Interviewer: The target is the flagellar protein FliT from Burkholderiaceae: MPASSPILACYVELEALAKRMLGAAEAGRMDDVYALQESYLARVEHLKTLDHDAPASVDERDRRRGHLERILACDAAIRDLLMPEWNRLSDLLRNSRRQRDLHQAYQPA

The starting nanobody, numbered sequentially along its chain, is: QLQLVESGGGLVQAGGSMRLSCAASRNIENYAVGWHRQAPGKQRELVAKIIFEFTYYADSVKGRFTISRDNTKNTVYLQMNSLKVEDTAVYYCAARLAGSRTVYWGQGTQVTVSS

The two are predicted to dock like this:
């Protein structure tokens, strides 16, 4: 009874892309952020095509959760860094979080 | 919720080295953690910050200070080399989960660099 290796591989790739996006955002390279986001979204669409009905072990479910948590942390960190640019990006992607992200960008760390 | 305890400060001669530690009361893998410092009569300034493998340094400390993290110990370190008198300050550890408005601060540790 094998775990779903293709699904886990997608989560691994999504985390790698998210971290590359965070690195580009930290360096101020916005064109790279946008290009990486295109790759990220393409990988999400691929993930949707995989067989999610297949059984997954407890270990695989835990690994998927860990990857997802780190991906979400990367996304939040990118939004914190890029409040003005993120508002523009969110408009392109029809995301309505502009007001909240702007407020969070002014909190110290 | 999150408690931060700094340690490692003290008196050091110019040119010397010192390592500060910031121990957290829970896992901080997904937090942005930074070191800030405040010299007498000056505003608190960000010195270094780490999130995952990505780091930031103030220009005044680049090449001399290194921030690092050990997630198994819930601890963030600041290695300070080639210390200068102008590095004298109280050093504070701060942590924030990205997307959150809440910043947690430690109580601070004094670093004094003598000539």
């Amino acid at each position: 009874m094998p775990a779903s290796s293709p699904i886990l591989a997608c989560y691994v790739e999504l985390e790698a892309l998210a971290k590359r996006m965070l690195g580009a955002a930290e360096a101020g390279r916005m064109d790279d952020v946008y290009a990486l986001q295109e790759s990220y979204l393409a990988r999400v669409e691929h993930l949707k095509t995989l067989d999610h009905d297949a059984p997954a072990s407890v270990d695989e479910r835990d690994r998927r959760r860990g990857h997802l948590e780190r991906i979400l942390a990367c996304d939040a960190a990118i939004r914190d860094l890029l409040m003005p640019e993120w508002n523009r990006l969110s408009d392109l992607l029809r995301n309505s979080r502009r007001q909240r992200d702007l407020h969070q960008a002014y909190q110290p760390a | 919720q999150l408690q931060l305890v700094e340690s490692g400060g003290g008196l050091v001669q110019a040119g010397g080295s010192m390592r500060l530690s910031c121990a957290a009361s829970r896992n901080i893998e997904n937090y942005a953690v930074g070191w800030h410092r405040q010299a007498p009569g000056k505003q608190r300034e960000l010195v270094a910050k780490i999130i995952f493998e990505f780091t930031y340094y103030a220009d005044s400390v680049k090449g001399r200070f290194t921030i690092s993290r050990d997630n198994t110990k819930n601890t963030v370190y600041l290695q300070m080399n080639s210390l200068k008198v102008e590095d004298t300050a109280v050093y504070y550890c701060a942590a924030r989960l990205a997307g959150s408005r809440t910043v947690y601060w430690g109580q601070g540790t004094q670093v004094t660099v003598s000539s």

All structures and effects on binding here are computational predictions, not measurements.

The first round changes the binder by F52W+R101E. What happens?

Designer: Predicted affinity is far lower. F52, in CDR2, originally nestles among target K19, L22, R70, A73 and C74, while R101, in CDR3, has no consistent partner. The variant cannot be placed reliably. Tryptophan may be too bulky, though the charge reversal could also contribute. The start remains the baseline.

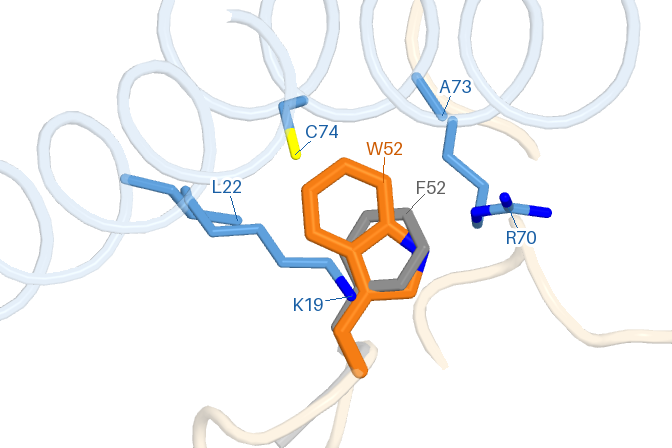
F52W is overlaid on the earlier pose, with the old side chain gray, the new orange, and target K19, L22, R70, A73 and C74 blue. Dashes in these pictures mark polar contacts in a single prediction; only those that persist from model to model count as bonds in the text.

Interviewer: What about A98P, in CDR3?

Designer: It is expected to be a much stronger binder and becomes the baseline. Both alanine and proline rest against target A76 and A77, although the pose shifts. Proline's compact ring may suit that flat helical surface while stiffening the loop.

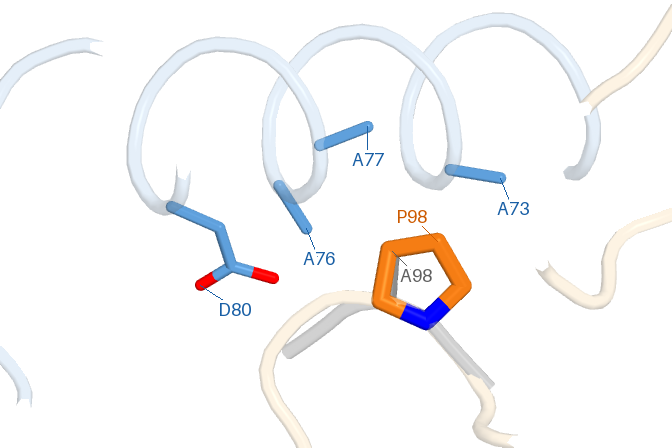
A98P appears with target A73, A76, A77 and D80, the old binder overlaid on the new pose.

Interviewer: And G99W, next door?

Designer: That is predicted to bind more weakly, so glycine stays. Its backbone hydrogen bonds to target D80. Tryptophan, in a different pose, makes a backbone hydrogen bond to target D75 and touches a patch including M21, Y40, I71 and I78. Those contacts apparently fail to compensate for leaving the earlier arrangement.

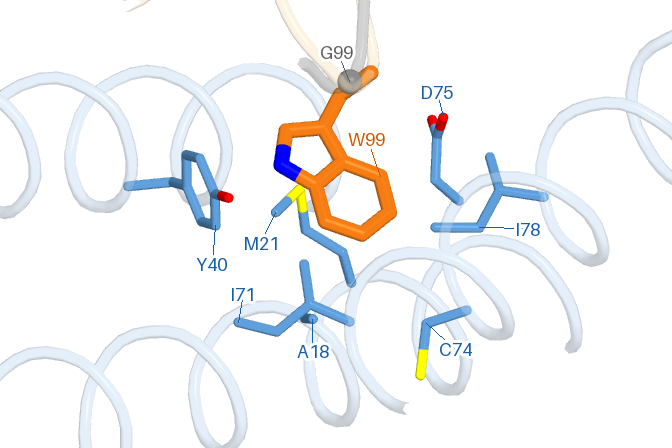
G99W appears with target M21, Y40, I71 and D75, the old binder overlaid on the new pose.

Interviewer: How does F52Y fare?

Designer: It is predicted to be severely damaging. Tyrosine adds only a hydroxyl, yet no dependable binding mode remains. Phenylalanine sits between target helices, against L22, A73 and C74, where a hydroxyl may lack room or a hydrogen bonding partner.

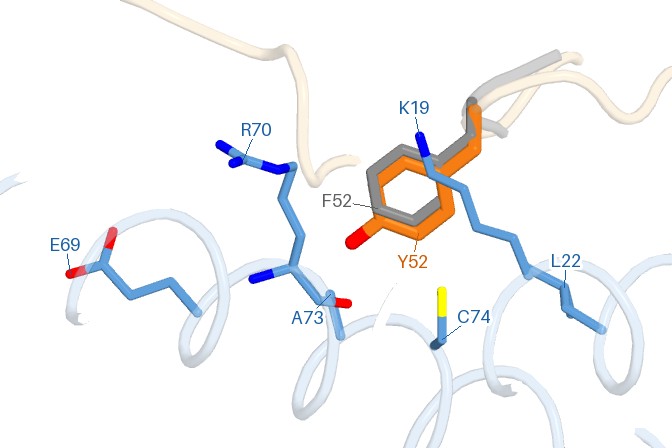
F52Y is overlaid on the earlier pose beside target L22, E69, A73 and C74.

Interviewer: What does F54Y+P98V do?

Designer: The pair is predicted to destabilize the complex greatly. The binder docks differently. In CDR2, F54 lies against target K19, L22 and G23, whereas tyrosine moves toward A24, A27 and R29 and hydrogen bonds to D32. Valine meets target L22 instead of A76 and A77. Neither change can be blamed alone.

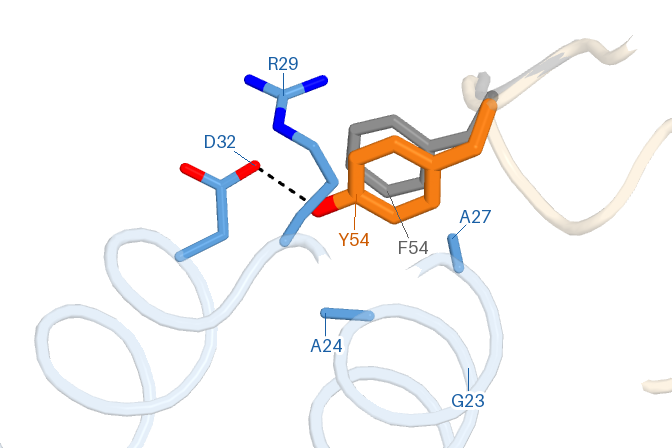
F54Y appears with target G23, A27 and D32, the old binder overlaid on the new pose.

Interviewer: And P98L by itself?

Designer: It is expected to be a far weaker binder. Proline's fit against target A76 and A77 gives way to an uncertain placement. Leucine is also hydrophobic, but it probably projects too far, and it lacks proline's backbone constraint.

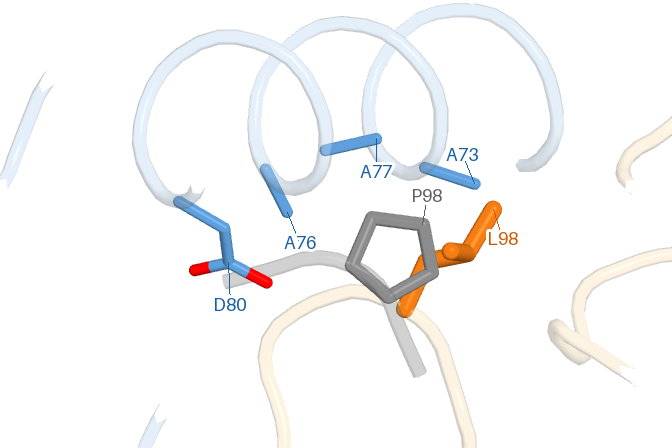
P98L is shown with target A73, A76, A77 and D80.

Interviewer: Turning to CDR1, what about E29Y?

Designer: Predicted affinity is lower. In the baseline, E29 forms a salt bridge with target R70. Tyrosine leans on that arginine and hydrogen bonds to target K19, but the pose shifts and binder N30 loses contact with target A73. The charge pair seems the better anchor.

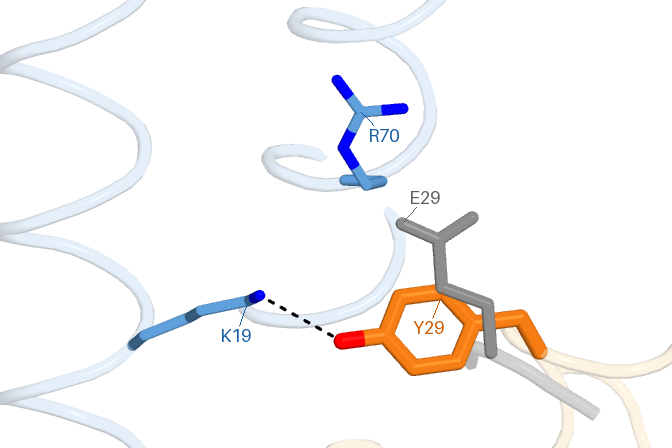
E29Y is shown with target K19 and R70.

Interviewer: What comes of F52Y+P98A?

Designer: It is predicted to bind much more weakly. With no clear pose, neither the aromatic contact around target L22 nor the contact with A76 and A77 is assured. That fits earlier rounds, where tyrosine at 52 and alanine at 98 are each disfavored separately.

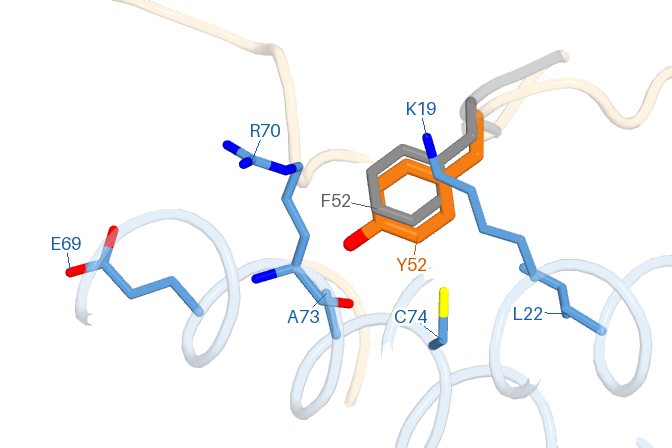
F52Y is overlaid on the earlier pose near target K19, L22, R70 and C74.

Interviewer: And F54Y+P98D?

Designer: Predicted affinity falls sharply. The baseline touches target K19, L22 and G23 through F54, and A76 and A77 through P98, but this variant has no convincing placement. Burying aspartate against alanines would plausibly be costly, although tyrosine's share is unknown.

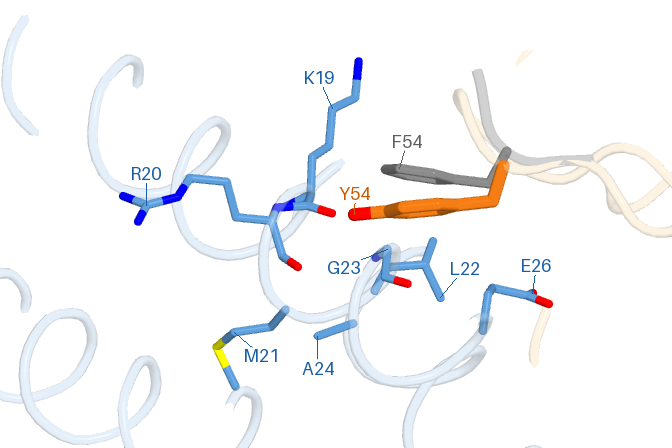
F54Y is overlaid on the earlier pose beside target K19, L22, G23 and E26.

Interviewer: How does P98I compare with the baseline?

Designer: It is predicted to be highly damaging. Proline's seat on target A76 and A77 has no reliable counterpart with isoleucine. As with leucine, shape and backbone geometry seem to matter more than hydrophobicity.

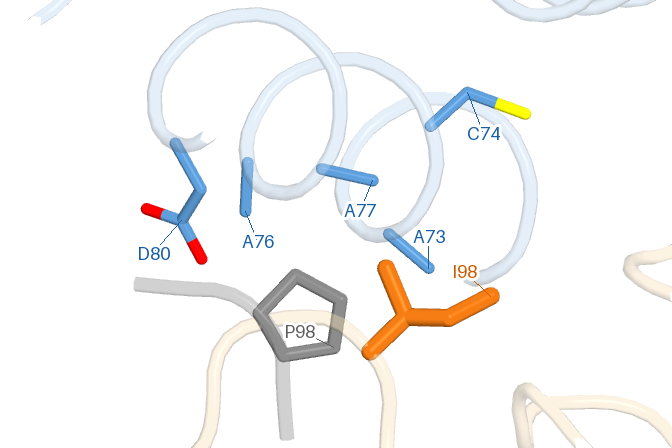
P98I is shown with target A73, A76, A77 and D80.

Interviewer: What happens with N30D+F52E?

Designer: The variant is expected to be a much weaker binder. It adopts another pose, where CDR1 position 30 trades contact with target R70 and A73 for a salt bridge to K19. Glutamate at 52 touches target K19 and R20, leaving phenylalanine's site. The new charge pair probably cannot replace the aromatic packing, though the changes are not separated.

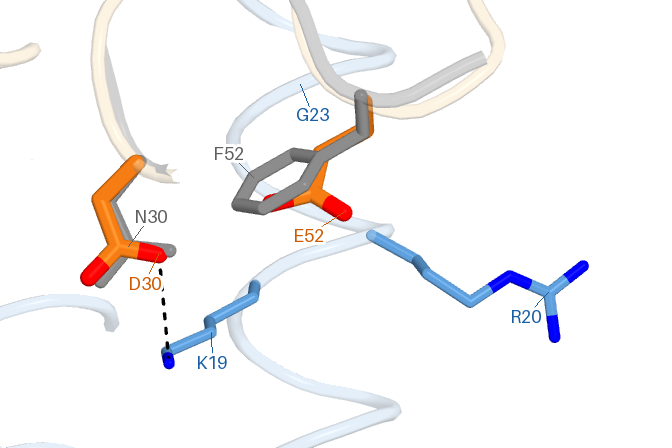
N30D+F52E appears with target K19, R20 and G23, the old binder overlaid on the new pose.

Interviewer: And F52D+R96K?

Designer: Together they are predicted to destabilize the complex severely. No trustworthy pose emerges. Aspartate puts a charge where the ring meets target L22 and C74, while lysine, in CDR3, may not reproduce arginine's salt bridge to target D80. Either could contribute.

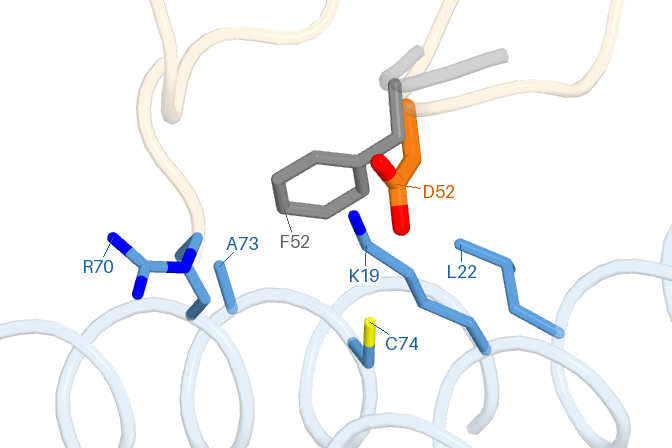
F52D is overlaid on the earlier pose among target K19, L22, R70, A73 and C74.

Interviewer: What about Y56N+R101Q?

Designer: This pair is predicted to be advantageous and joins A98P in the baseline. In CDR2, Y56 has no lasting contact, whereas asparagine hydrogen bonds to target E26, which binder I51 now touches too. Position 101 has no steady partner before or after. An amide donating to the carboxylate is a plausible explanation, but neither change is tested alone.

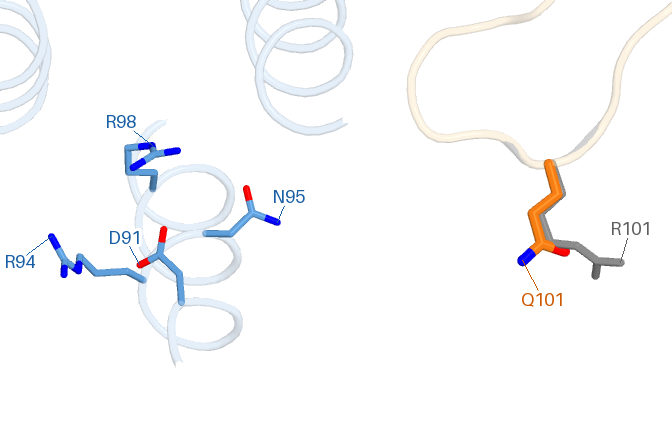
R101Q is shown with target D91, R94, N95 and R98.

Interviewer: How does P98L fare on this baseline?

Designer: Again it is predicted to bind far more weakly. Proline now lies against target A73, A76 and A77, and leucine leaves the docking unresolved. The preceding changes do not appear to relax the preference for proline.

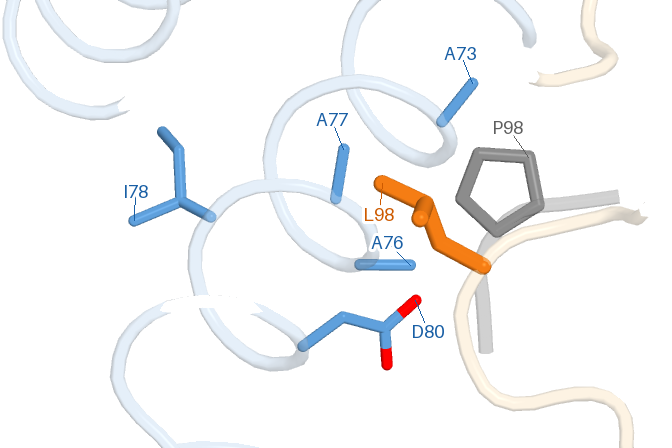
P98L is overlaid on the earlier pose beside target A73, A76, A77 and D80.

Interviewer: And A32E, in CDR1?

Designer: Predicted affinity is much lower. A32 makes no persistent target contact, yet the variant has no well-defined pose, so direct contacts do not explain this. Glutamate might crowd the binder's loops or repel target E26.

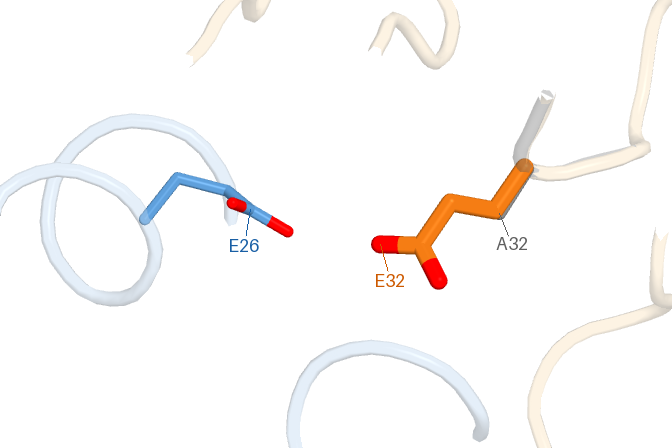
A32E is overlaid on the earlier pose with target E26.

Interviewer: What does E53W+F54I do in CDR2?

Designer: It is predicted to be very damaging. Tryptophan cannot keep E53's salt bridge with target K19, and isoleucine removes the ring lying across target K19, L22, G23 and E26. The placement becomes uncertain, and either loss might be responsible.

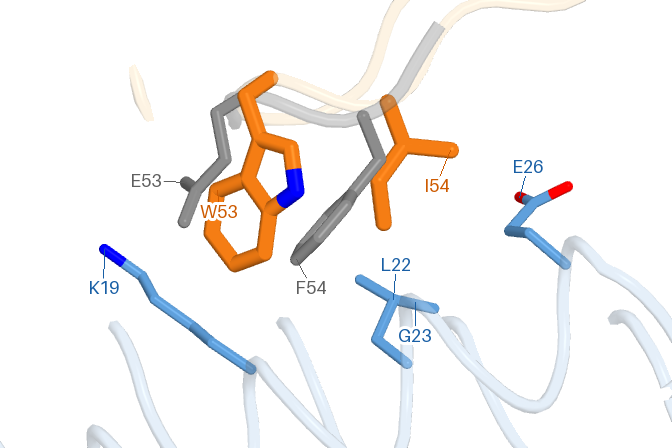
E53W+F54I is shown with target K19, L22, G23 and E26.

Interviewer: Which design comes out best overall?

Designer: The one carrying A98P+Y56N+R101Q, which is predicted to bind much more tightly than the start, with a confidently modelled interface: QLQLVESGGGLVQAGGSMRLSCAASRNIENYAVGWHRQAPGKQRELVAKIIFEFTNYADSVKGRFTISRDNTKNTVYLQMNSLKVEDTAVYYCAARLPGSQTVYWGQGTQVTVSS

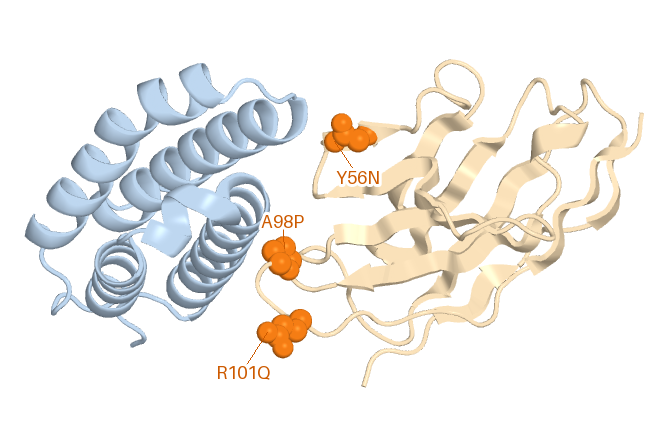
The whole final complex shows the target in pale blue, the binder in pale orange, and side chains differing from the start as orange spheres.

Interviewer: What does this target want from a binder?

Designer: The predictions favor a closely fitted nonpolar center. Binder F52 sits between the target helices, I51 and F54 cover target L22 and E26, and compact, rigid P98 meets target A73, A76 and A77. Single changes support phenylalanine at 52 and proline at 98, while the evidence for F54 comes only from pairs.

Around that center, the favored design matches the target's charges. Binder E29 and E53 pair with target R70 and K19, respectively. Binder K49 and N56 engage target E26, while binder R96 and the G99 backbone hold target D80.

The predictions argue against a hydroxyl at binder position 52, and less directly against extra bulk or negative charge there. They also disfavor branched side chains at 98, tryptophan at 99, tyrosine at 29 and glutamate at 32. New contacts look most useful when they add to this arrangement without displacing it.